# Designing a minibinder for proteasome subunit alpha type-6

The target is proteasome subunit alpha type-6 from Caenorhabditis elegans.

Target sequence: MSRGSSAGFDRHITIFSPEGRVYQVEYAFKAINSTNLTAVAVKGADAAVIAVQKRVPDSLIVADTVTSVYQISQSVGCCAIGMIPDAKFQIKRAQGEAASWKYKNGYDMPCELLAKKMADLNQYYTQNAEMRSLGCALLFISYDDEKGPEVYRVDPAGYYRGMKGVSVGVKQLPATSFLEKKIKKKSELTSTEAIELAIEALQTSLGIDVRSKDLEVVVVTKDNSKFTKLTSDQVEHHLNQIANRD

Starting binder sequence: PSPEEKAQAAVSKLMDMPGATKEEVKAAVMEIVPEKQADKFIELAEKNQGEPDEEDMQLKIYNDFVDYLESQ

Predicted complex (target, then binder):
């Protein structure tokens, strides 16, 4: 099932019951928002990008061990926002699925199929009475030889969707709204433009200038389809370009 | 606070109030904006419900309320 459909019924999310009372908010939404982190993914013409806040909450924590971004396979990366045990579980499962696919089939698992399998897993947890929904949202980026760059969102309820731009986390509404406006005006983005749009969406939604040490940026590009985390110098360059733009 | 900050706070209050009446939601939103604007928020929430995706619904309410606040 590619979109988490239910047999015989369409989902229609309502806010108010017939009696005029607010319906229950799902656990997963609260868990994601409680992280106080925001992630943004953007698809350009030749690149897919994730930019995510990095927050080291305690001076005793080794900063390099704090990450929200993970390599799934050679050309597929993922950002996970939510409860850390759920995120780690999802990442480990995604890595296993991609590796198993490549071993059995002889080529890299397509990102859309990976996103679908992860969405199906989430749907299973939602539908089983003695299990809880995983409190984690996933953003996938990949560069596919046939389709080019891709971005997928996988939500805890079991839906997945290919995106041109998307945000998850505490500021996802303003970030996604900003992306919609920018992408509507310019639908084809260079790799540099996609990177800088993702960072700009974070800064705008947070209302602050984000420092390079407080940010992780990962990319896959046509020229280098290997999942790559930008260095601090590369991130700083993009921050400077954004600051100098009118 | 900016229209974006007000809109996000209003959507967050709505989503964190299961079981509340429209009047209770309006009162909570009035901690952020004047009464007329809180009334508009409730109208926009009702207008945009029925979406198959909760995130799309919230985004539509958010965008419409930002647009309204910017027009004030």
């Amino acid at each position: 099932m590619s979109r988490g459909s239910s047999a015989g019924f369409d989902r229609h999310i309502t806010i108010f019951s017939p009696e005029g009372r607010v319906y229950q908010v799902e656990y997963a939404f609260k868990a994601i928002n409680s992280t106080n982190l925001t992630a943004v993914a953007v698809k350009g013409a030749d690149a897919a990008v994730i930019a995510v806040q990095k927050r080291v909450p305690d001076s005793l924590i080794v900063a390099d061990t704090v990450t929200s971004v993970y390599q799934i396979s050679q050309s597929v990366g993922c950002c996970a926002i939510g409860m850390i045990p759920d995120a780690k579980f999802q990442i480990k499962r995604a890595q296993g699925e991609a590796a198993s696919w490549k071993y059995k089939n002889g080529y890299d698992m397509p990102c859309e199929l990976l996103a679908k399998k992860m969405a199906d897993l989430n749907q299973y947890y939602t539908q089983n009475a003695e299990m809880r929904s995983l409190g984690c949202a996933l953003l996938f980026i990949s560069y596919d030889d046939e389709k080019g760059p891709e971005v997928y969102r996988v939500d805890p309820a079991g839906y997945y969707r290919g995106m041109k731009g998307v945000s998850v986390g505490v500021k996802q509404l303003p970030a996604t709204s900003f992306l919609e406006k920018k992408i509507k005006k310019k639908s084809e983005l260079t790799s540099t433009e996609a990177i800088e749009l993702a960072i700009e969406a974070l800064q705008t939604s947070l209302g602050i200038d984000v420092r390079s040490k407080d940010l992780e940026v990962v990319v896959v590009t046509k020229d280098n389809s290997k999942f790559t985390k930008l260095t601090s110098d590369q991130v700083e360059h993009h921050l400077n370009q954004i600051a100098n733009r009118d | 606070p900016s229209p974006e900050e007000k809109a996000q706070a209003a959507v967050s209050k709505l989503m964190d109030m299961p079981g509340a009446t429209k009047e209770e939601v309006k009162a909570a939103v009035m901690e952020i904006v004047p009464e007329k604007q809180a009334d508009k928020f409730i109208e926009l929430a009702e207008k945009n419900q029925g979406e198959p995706d909760e995130e799309d619904m919230q985004l539509k309410i958010y965008n419409d309320f930002v647009d309204y606040l910017e027009s004030q």

None of these binders has been made or tested, so every structure and outcome here is computed rather than measured.

## Helices 1 and 4 and their neighboring loops

What does Y62M do to the starting design in round 1?

Y62, in the binder's helix 4, rests against target L173, P174 and S177. The mutation is computed to be highly unfavorable, and the starting sequence remains the working design. The model cannot place the mutant reliably, so its contacts are unknown. A broad aromatic ring probably covers this leucine and proline surface in a way that slender, flexible methionine cannot.

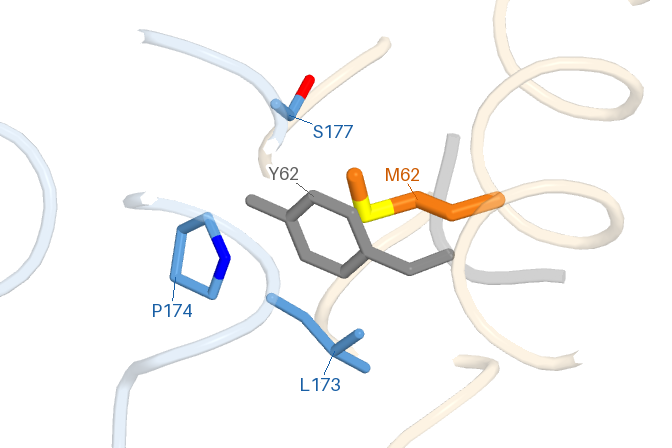
Binder mutation Y62M is shown with target L173, P174 and S177, with the old side chain gray, the new one orange and the target's residues blue. Each close-up shows one of several predicted models, with close polar atoms joined by dashes; the text goes by what most predictions agree on, which may be fewer bonds.

How do two loop mutations, T21Q and P52Q, fare in round 2?

Binder T21 only grazes target G20 and R21, as P52 does target R11 and I13. The pair is computed to be about neutral and is not kept. Binder Q21 leans on target R21, while Q52 meets target H12 and hydrogen-bonds through its backbone to target Y159. Other contacts both form and break, so gains and losses may cancel.

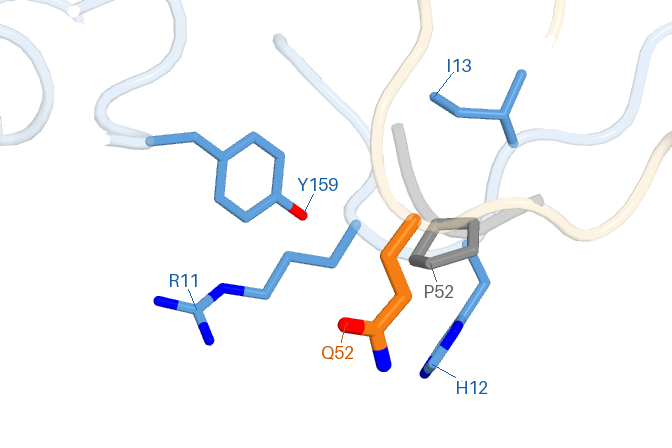
Binder mutation P52Q is shown with target R11, H12, I13 and Y159.

What happens when round 3 puts Q8N and M15Y into helix 1?

Binder Q8 hydrogen-bonds to the backbone of target V170 and touches K171 and P174, while binder M15 lies against target F29. The mutant outperforms the working design in silico, and both mutations are carried forward. The shorter N8 keeps only target P174, and Y15 settles on target V25. A smaller amide may fit this site more easily, but this round cannot separate the two mutations.

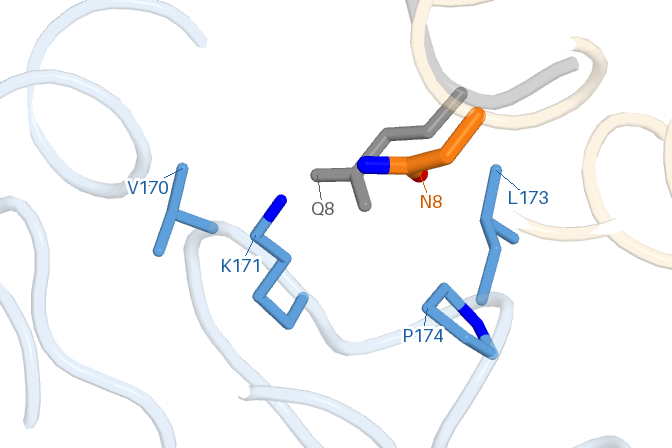
Binder mutation Q8N appears beside target V170, K171, L173 and P174.

Does the hydroxyl added by A20S matter in round 4?

Binder A20, in the loop after helix 1, shares a backbone hydrogen bond with target V22. By the model, the serine version is slightly more likely to bind, and it becomes the working design. S20 makes the same backbone bond and nothing new, so the contacts do not explain this small gain.

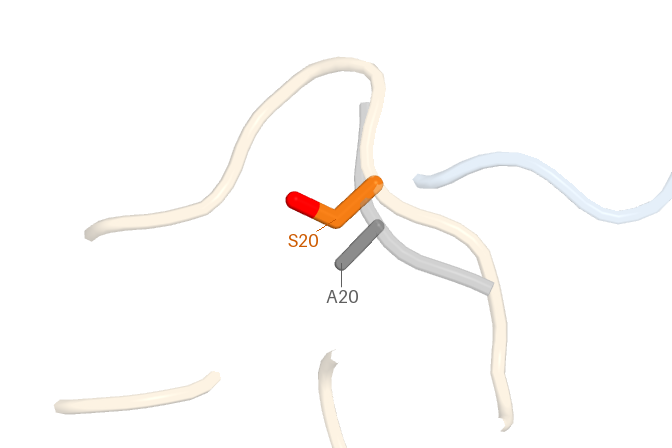
Binder mutation A20S is shown with no target residue near enough to draw.

What comes of combining Q58V and Y62M in round 5?

In helix 4, binder Q58 touches target L173 and, in some predictions, F29, while binder Y62 covers target L173, P174 and S177. The double mutant underperforms by a wide margin in silico and is dropped. No dependable bound arrangement emerges. Y62M alone has a similar effect in round 1, so loss of the ring could account for this, and the effect of valine remains unknown.

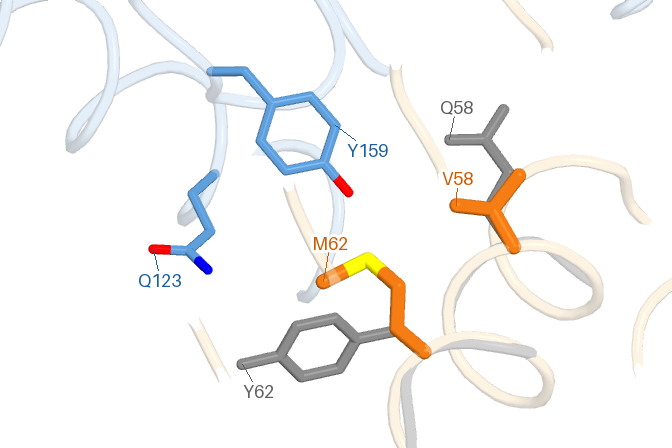
Binder mutations Y62M and Q58V are shown with target Q123 and Y159, with the old binder overlaid on the new pose.

## Helix 1 and the loop before helix 4

What if round 6 restores methionine with Y15M?

Binder Y15 here lies against target V25 and F29. The reversal leaves the design about as likely to bind, by the model, so Y15 stays. M15 touches target Q24 and F29, suggesting that either side chain can cover this partly hydrophobic surface. Since the tyrosine seems dispensable, Q8N is the likelier source of the gain in round 3.

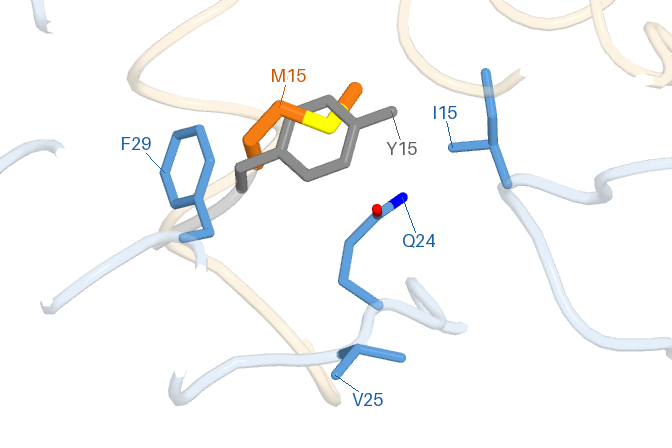
Binder mutation Y15M is drawn with target I15, Q24, V25 and F29.

How does the loop respond to P52L in round 7?

In the working design, binder P52 rests on target R11 and hydrogen-bonds to it through the backbone. Leucine is computed to be unfavorable, and proline is retained. L52 only brushes target R3 and I13. Binder G50 and E51 lose backbone bonds to target H12 and I13, and binder D53 loses its salt bridge to target R153. Leucine probably disturbs the loop's alignment with the target, although the glutamine tolerated in round 2 suggests that proline itself is not essential.

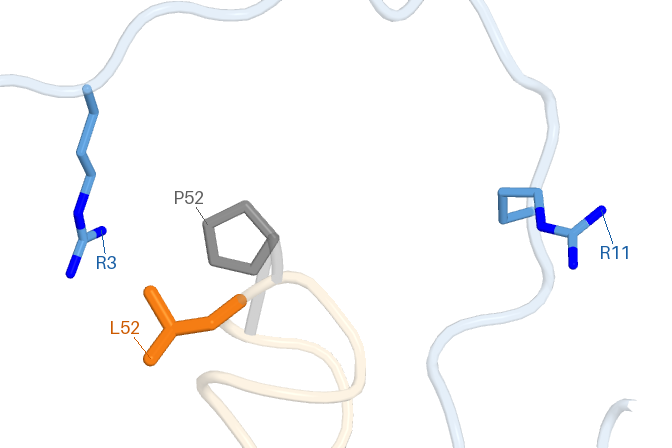
Binder mutation P52L is shown with target R3 and R11.

Does S12N change anything in round 8?

Binder S12, in helix 1, has no consistent partner on the target. The mutant performs about the same in silico and is set aside. N12 makes only glancing contact with target F29, N33 and V170, while binder E55 trades a salt bridge to target R153 for one to R3. The asparagine seems too peripheral to contribute much.

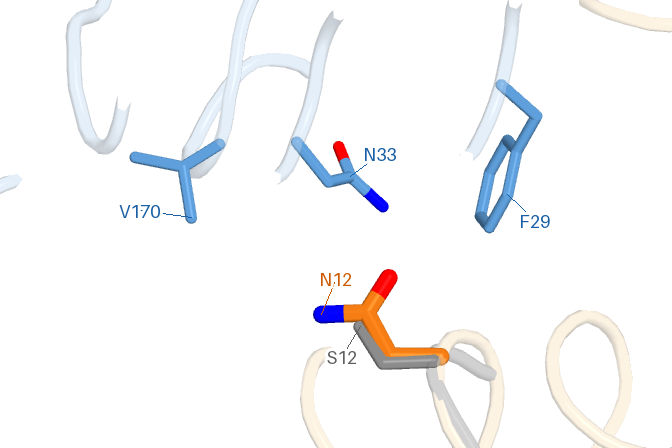
Binder mutation S12N appears with target F29, N33 and V170.

What do Y15I and D53Q do together in round 9?

Binder Y15 contacts target V25 and F29, and the binder's loop residue D53 forms salt bridges with target R153 and R161. The computed effect is roughly neutral, so neither mutation is adopted. I15 keeps target V25, while Q53 hydrogen-bonds to target S6 and R161 and lies against Y159. Binder Q49 loses its bonds to the backbone of target I15 and F16. A charge at binder position 53 may be unnecessary, though one mutation could be masking the other.

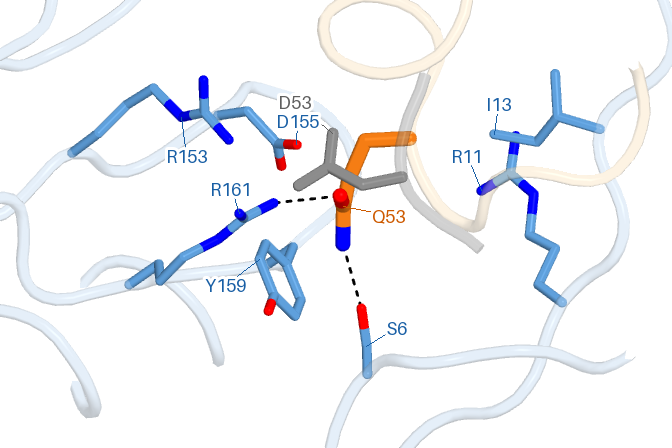
Binder mutation D53Q is drawn among target S6, R153, D155, Y159 and R161.

How much does the side chain matter when round 10 makes E51S?

Binder E51 pairs with target I13, backbone to backbone. By the model, binding is about as likely as before, and the working design keeps glutamate. S51 preserves the hydrogen bond, which probably explains the tolerance, since a main-chain interaction needs neither the length nor the charge of glutamate.

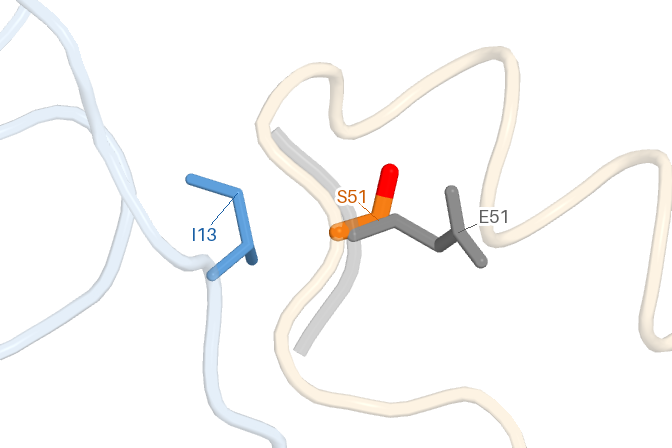
Binder mutation E51S is shown beside target I13.

## Helix 4 and the loop after helix 1

What follows from D56E and Q58S in round 11?

In helix 4, binder D56 forms a salt bridge with target R161, and binder Q58 lies against target F29 and L173. This combination underperforms in silico and is not carried forward. E56 reaches both R3 and R161 on the target, but S58 leaves F29 and scarcely reaches L173. Lost coverage of these hydrophobic residues may outweigh the added charge pairing, although neither mutation is tried alone.

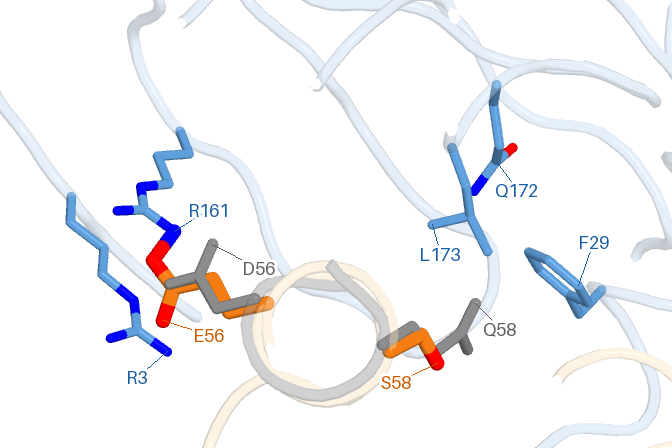
Binder mutations D56E and Q58S appear with target R3, F29, R161, Q172 and L173.

How does the interface take P18V and L59Y in round 12?

Binder P18 touches target Q24 from the loop, and binder L59 nestles against target L173, T176 and S177 from helix 4. The mutant is far less likely to bind, by the model, and is discarded. Its placement is too uncertain for contacts to be read. Tyrosine may be too bulky for the space leucine fills between the helices, but losing the proline could also contribute.

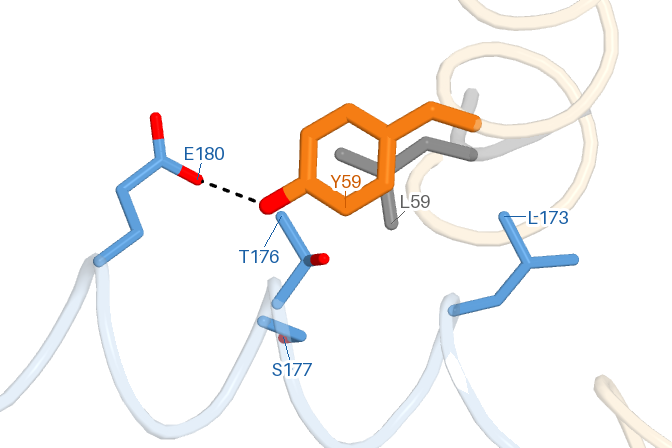
Binder mutation L59Y is drawn with target L173, T176, S177 and E180.

What does P18I do on its own in round 13?

Binder P18 again starts against target Q24. Isoleucine is computed to be slightly unfavorable, so proline stays. I18 touches target Q24 and E26, while binder Y15 shifts from target V25 to Q24 and binder D53 loses its salt bridge to target R153. Proline restricts the backbone, and it may hold a loop shape that suits the neighboring contacts.

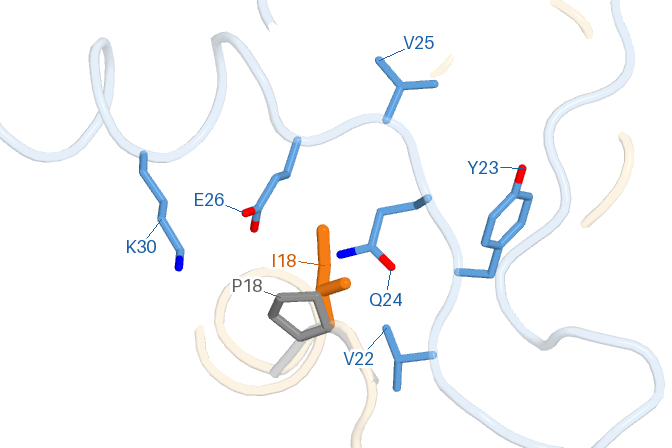
Binder mutation P18I is shown with target V22, Y23, Q24, V25, E26 and K30.

And what about a polar ring there, with P18H in round 14?

The mutation replaces the same compact proline beside target Q24. In silico, it underperforms the working design, which is left unchanged. H18 rests on target Y23 and hydrogen-bonds to the backbone of Q24, and binder Y15 again moves off target V25. Two chemically different replacements bring a similar shift, which suggests that proline's shape is worth more here than added contacts.

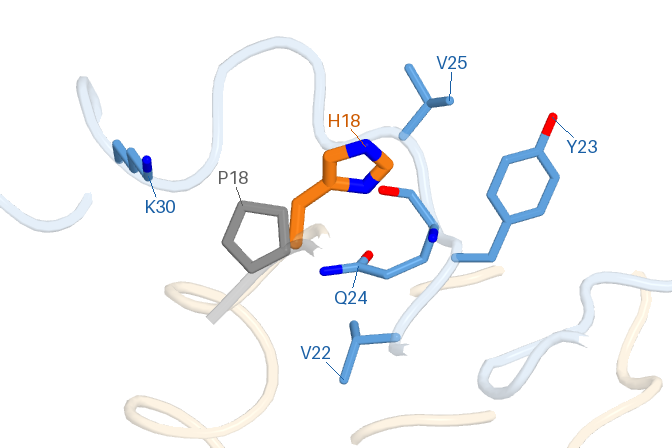
Binder mutation P18H appears with target V22, Y23, Q24, V25 and K30.

## The target's R153 patch and its V22 to F29 stretch

What happens when D53N removes a charge in round 15?

Binder D53 forms salt bridges with target R153 and R161, in a patch that also holds the acidic D155. Asparagine is computed to be slightly favorable and joins the working design. N53 hydrogen-bonds to target D155 and leans on Y159, while binder D56 picks up a salt bridge to target R153. An amide can donate a hydrogen bond to a carboxylate that would repel aspartate, so it plausibly suits this mixed-charge surface a little better.

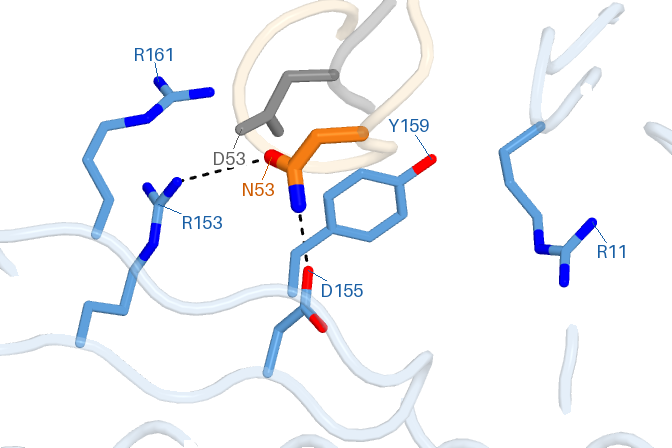
Binder mutation D53N is drawn with target R11, R153, D155, Y159 and R161.

Does returning to alanine with S20A make a difference in round 16?

Binder S20 holds target V22 through a bond between their backbones. The two versions perform about equally in silico, so serine remains. A20 makes the same bond. Taken with the small effect in round 4, this suggests that the backbone does the work here and the hydroxyl matters little.

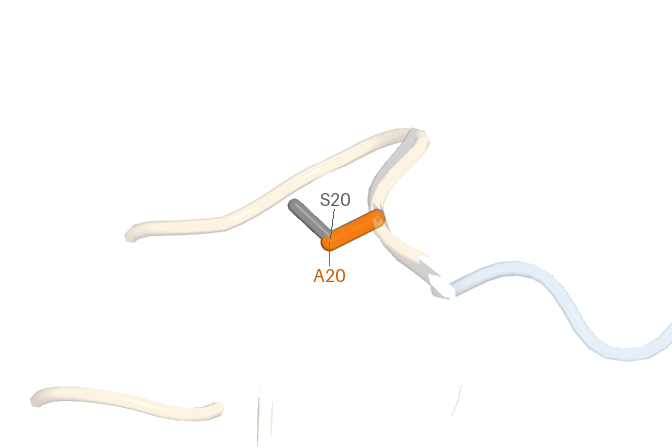
Binder mutation S20A is shown with no target residue close enough to include.

Where do N53S and E55M take the design in round 17?

Binder N53 bonds to target D155 and touches Y159. Binder E55, in helix 4, contacts target F29 and pairs with R153, but also sits near the like charge of D155. The model finds the double mutant more likely to bind, and it becomes the working design. S53 keeps target Y159, and M55 lies along target R153 and Q172. Trading a repelled charge for nonpolar contact may help, though the serine could share the credit.

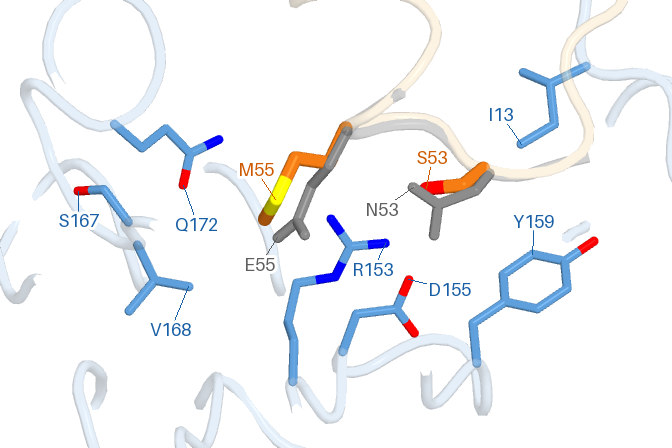
Binder mutations E55M and N53S appear among target I13, R153, D155, Y159 and Q172.

How does Y15M fare against this background in round 18?

Binder Y15 now touches only V25 on the target. Methionine slightly outperforms it in silico and is carried forward. M15 reaches target F29, and binder P18 takes up the contact with V25. The same mutation is neutral in round 6, where tyrosine already touches F29, so the small gain may come from restoring contact with that ring.

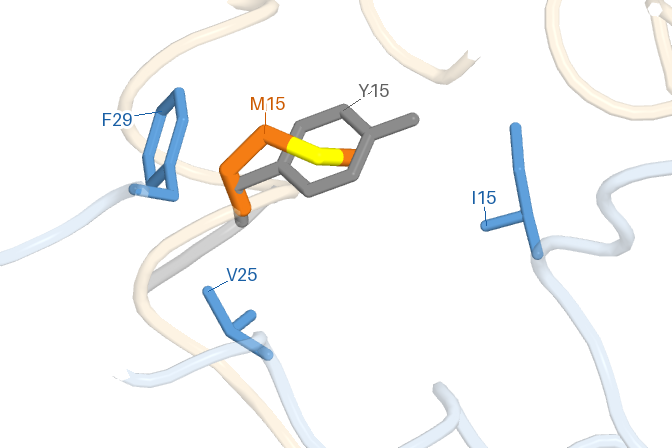
Binder mutation Y15M is shown with target I15, V25 and F29.

What does a smaller side chain do in round 19, with M55S?

Binder M55 stretches across target R153, Q172 and T176. The mutation is computed to be about neutral, and methionine stays. S55 hydrogen-bonds to target Q172, while binder Q49 loses contacts with target T14 and I15. Because a small polar residue does about as well, the gain in round 17 probably owes less to methionine's bulk than to removing the glutamate, to N53S, or to both.

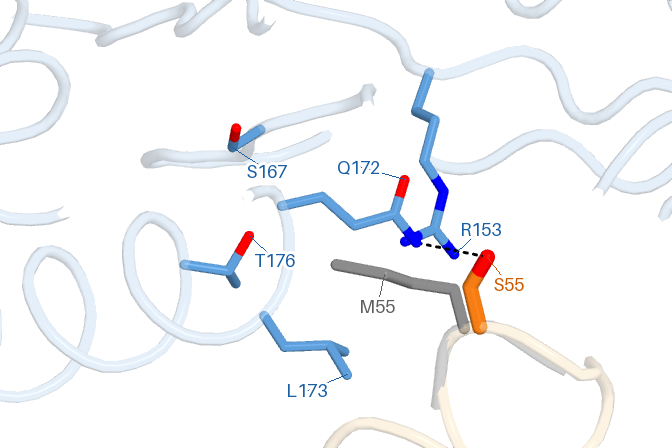
Binder mutation M55S is drawn with target R153, S167, Q172, L173 and T176.

## The whole interface

Which design comes out best?

The working design from round 18 is the best overall, differing from the start by Q8N, A20S, D53S and E55M. By the model, it is far more likely to bind than the starting design, and its interface is predicted with confidence.

Final binder sequence: PSPEEKANAAVSKLMDMPGSTKEEVKAAVMEIVPEKQADKFIELAEKNQGEPSEMDMQLKIYNDFVDYLESQ

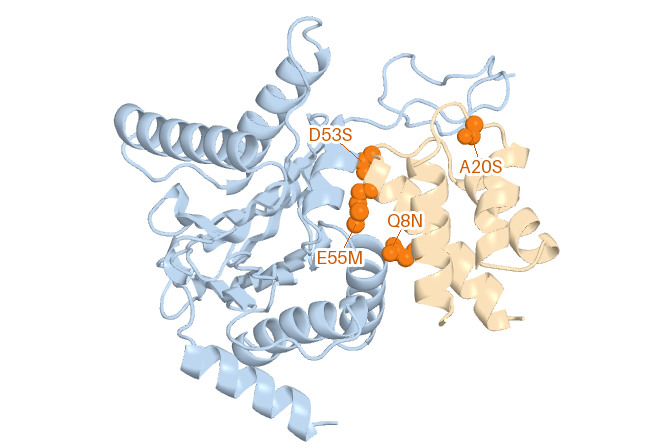
The final complex shows the target in pale blue and the binder in pale orange, with the side chains that differ from the start as orange spheres.

What does this target want from a binder?

The predictions favor close, largely nonpolar coverage of the target helix around L173, P174 and S177. The binder supplies it with aromatic Y62, aliphatic L59 and V11, the long side chain of Q58 and a short amide at position 8, while N63 hydrogen-bonds to target S177 and E180. Binder L14, M15 and M57 add hydrophobic contact across target I13, I15, F16 and F29.

They also favor loops that pair with the target's backbone: binder G19 and a small residue at position 20 against target V22, and binder G50 and position 51 against target I13. Proline suits binder positions 18 and 52. Near target D155, the preference appears to be for uncharged side chains at binder positions 53 and 55, with D56 kept to pair with target R161.

The predictions argue against methionine at binder position 62, leucine at 52, and histidine or, more mildly, isoleucine at 18. Enlarging L59 and shortening Q58 also look risky, though both are seen only alongside other mutations. Overall, they favor preserving the helix contacts and loop shapes over adding contacts at the edges.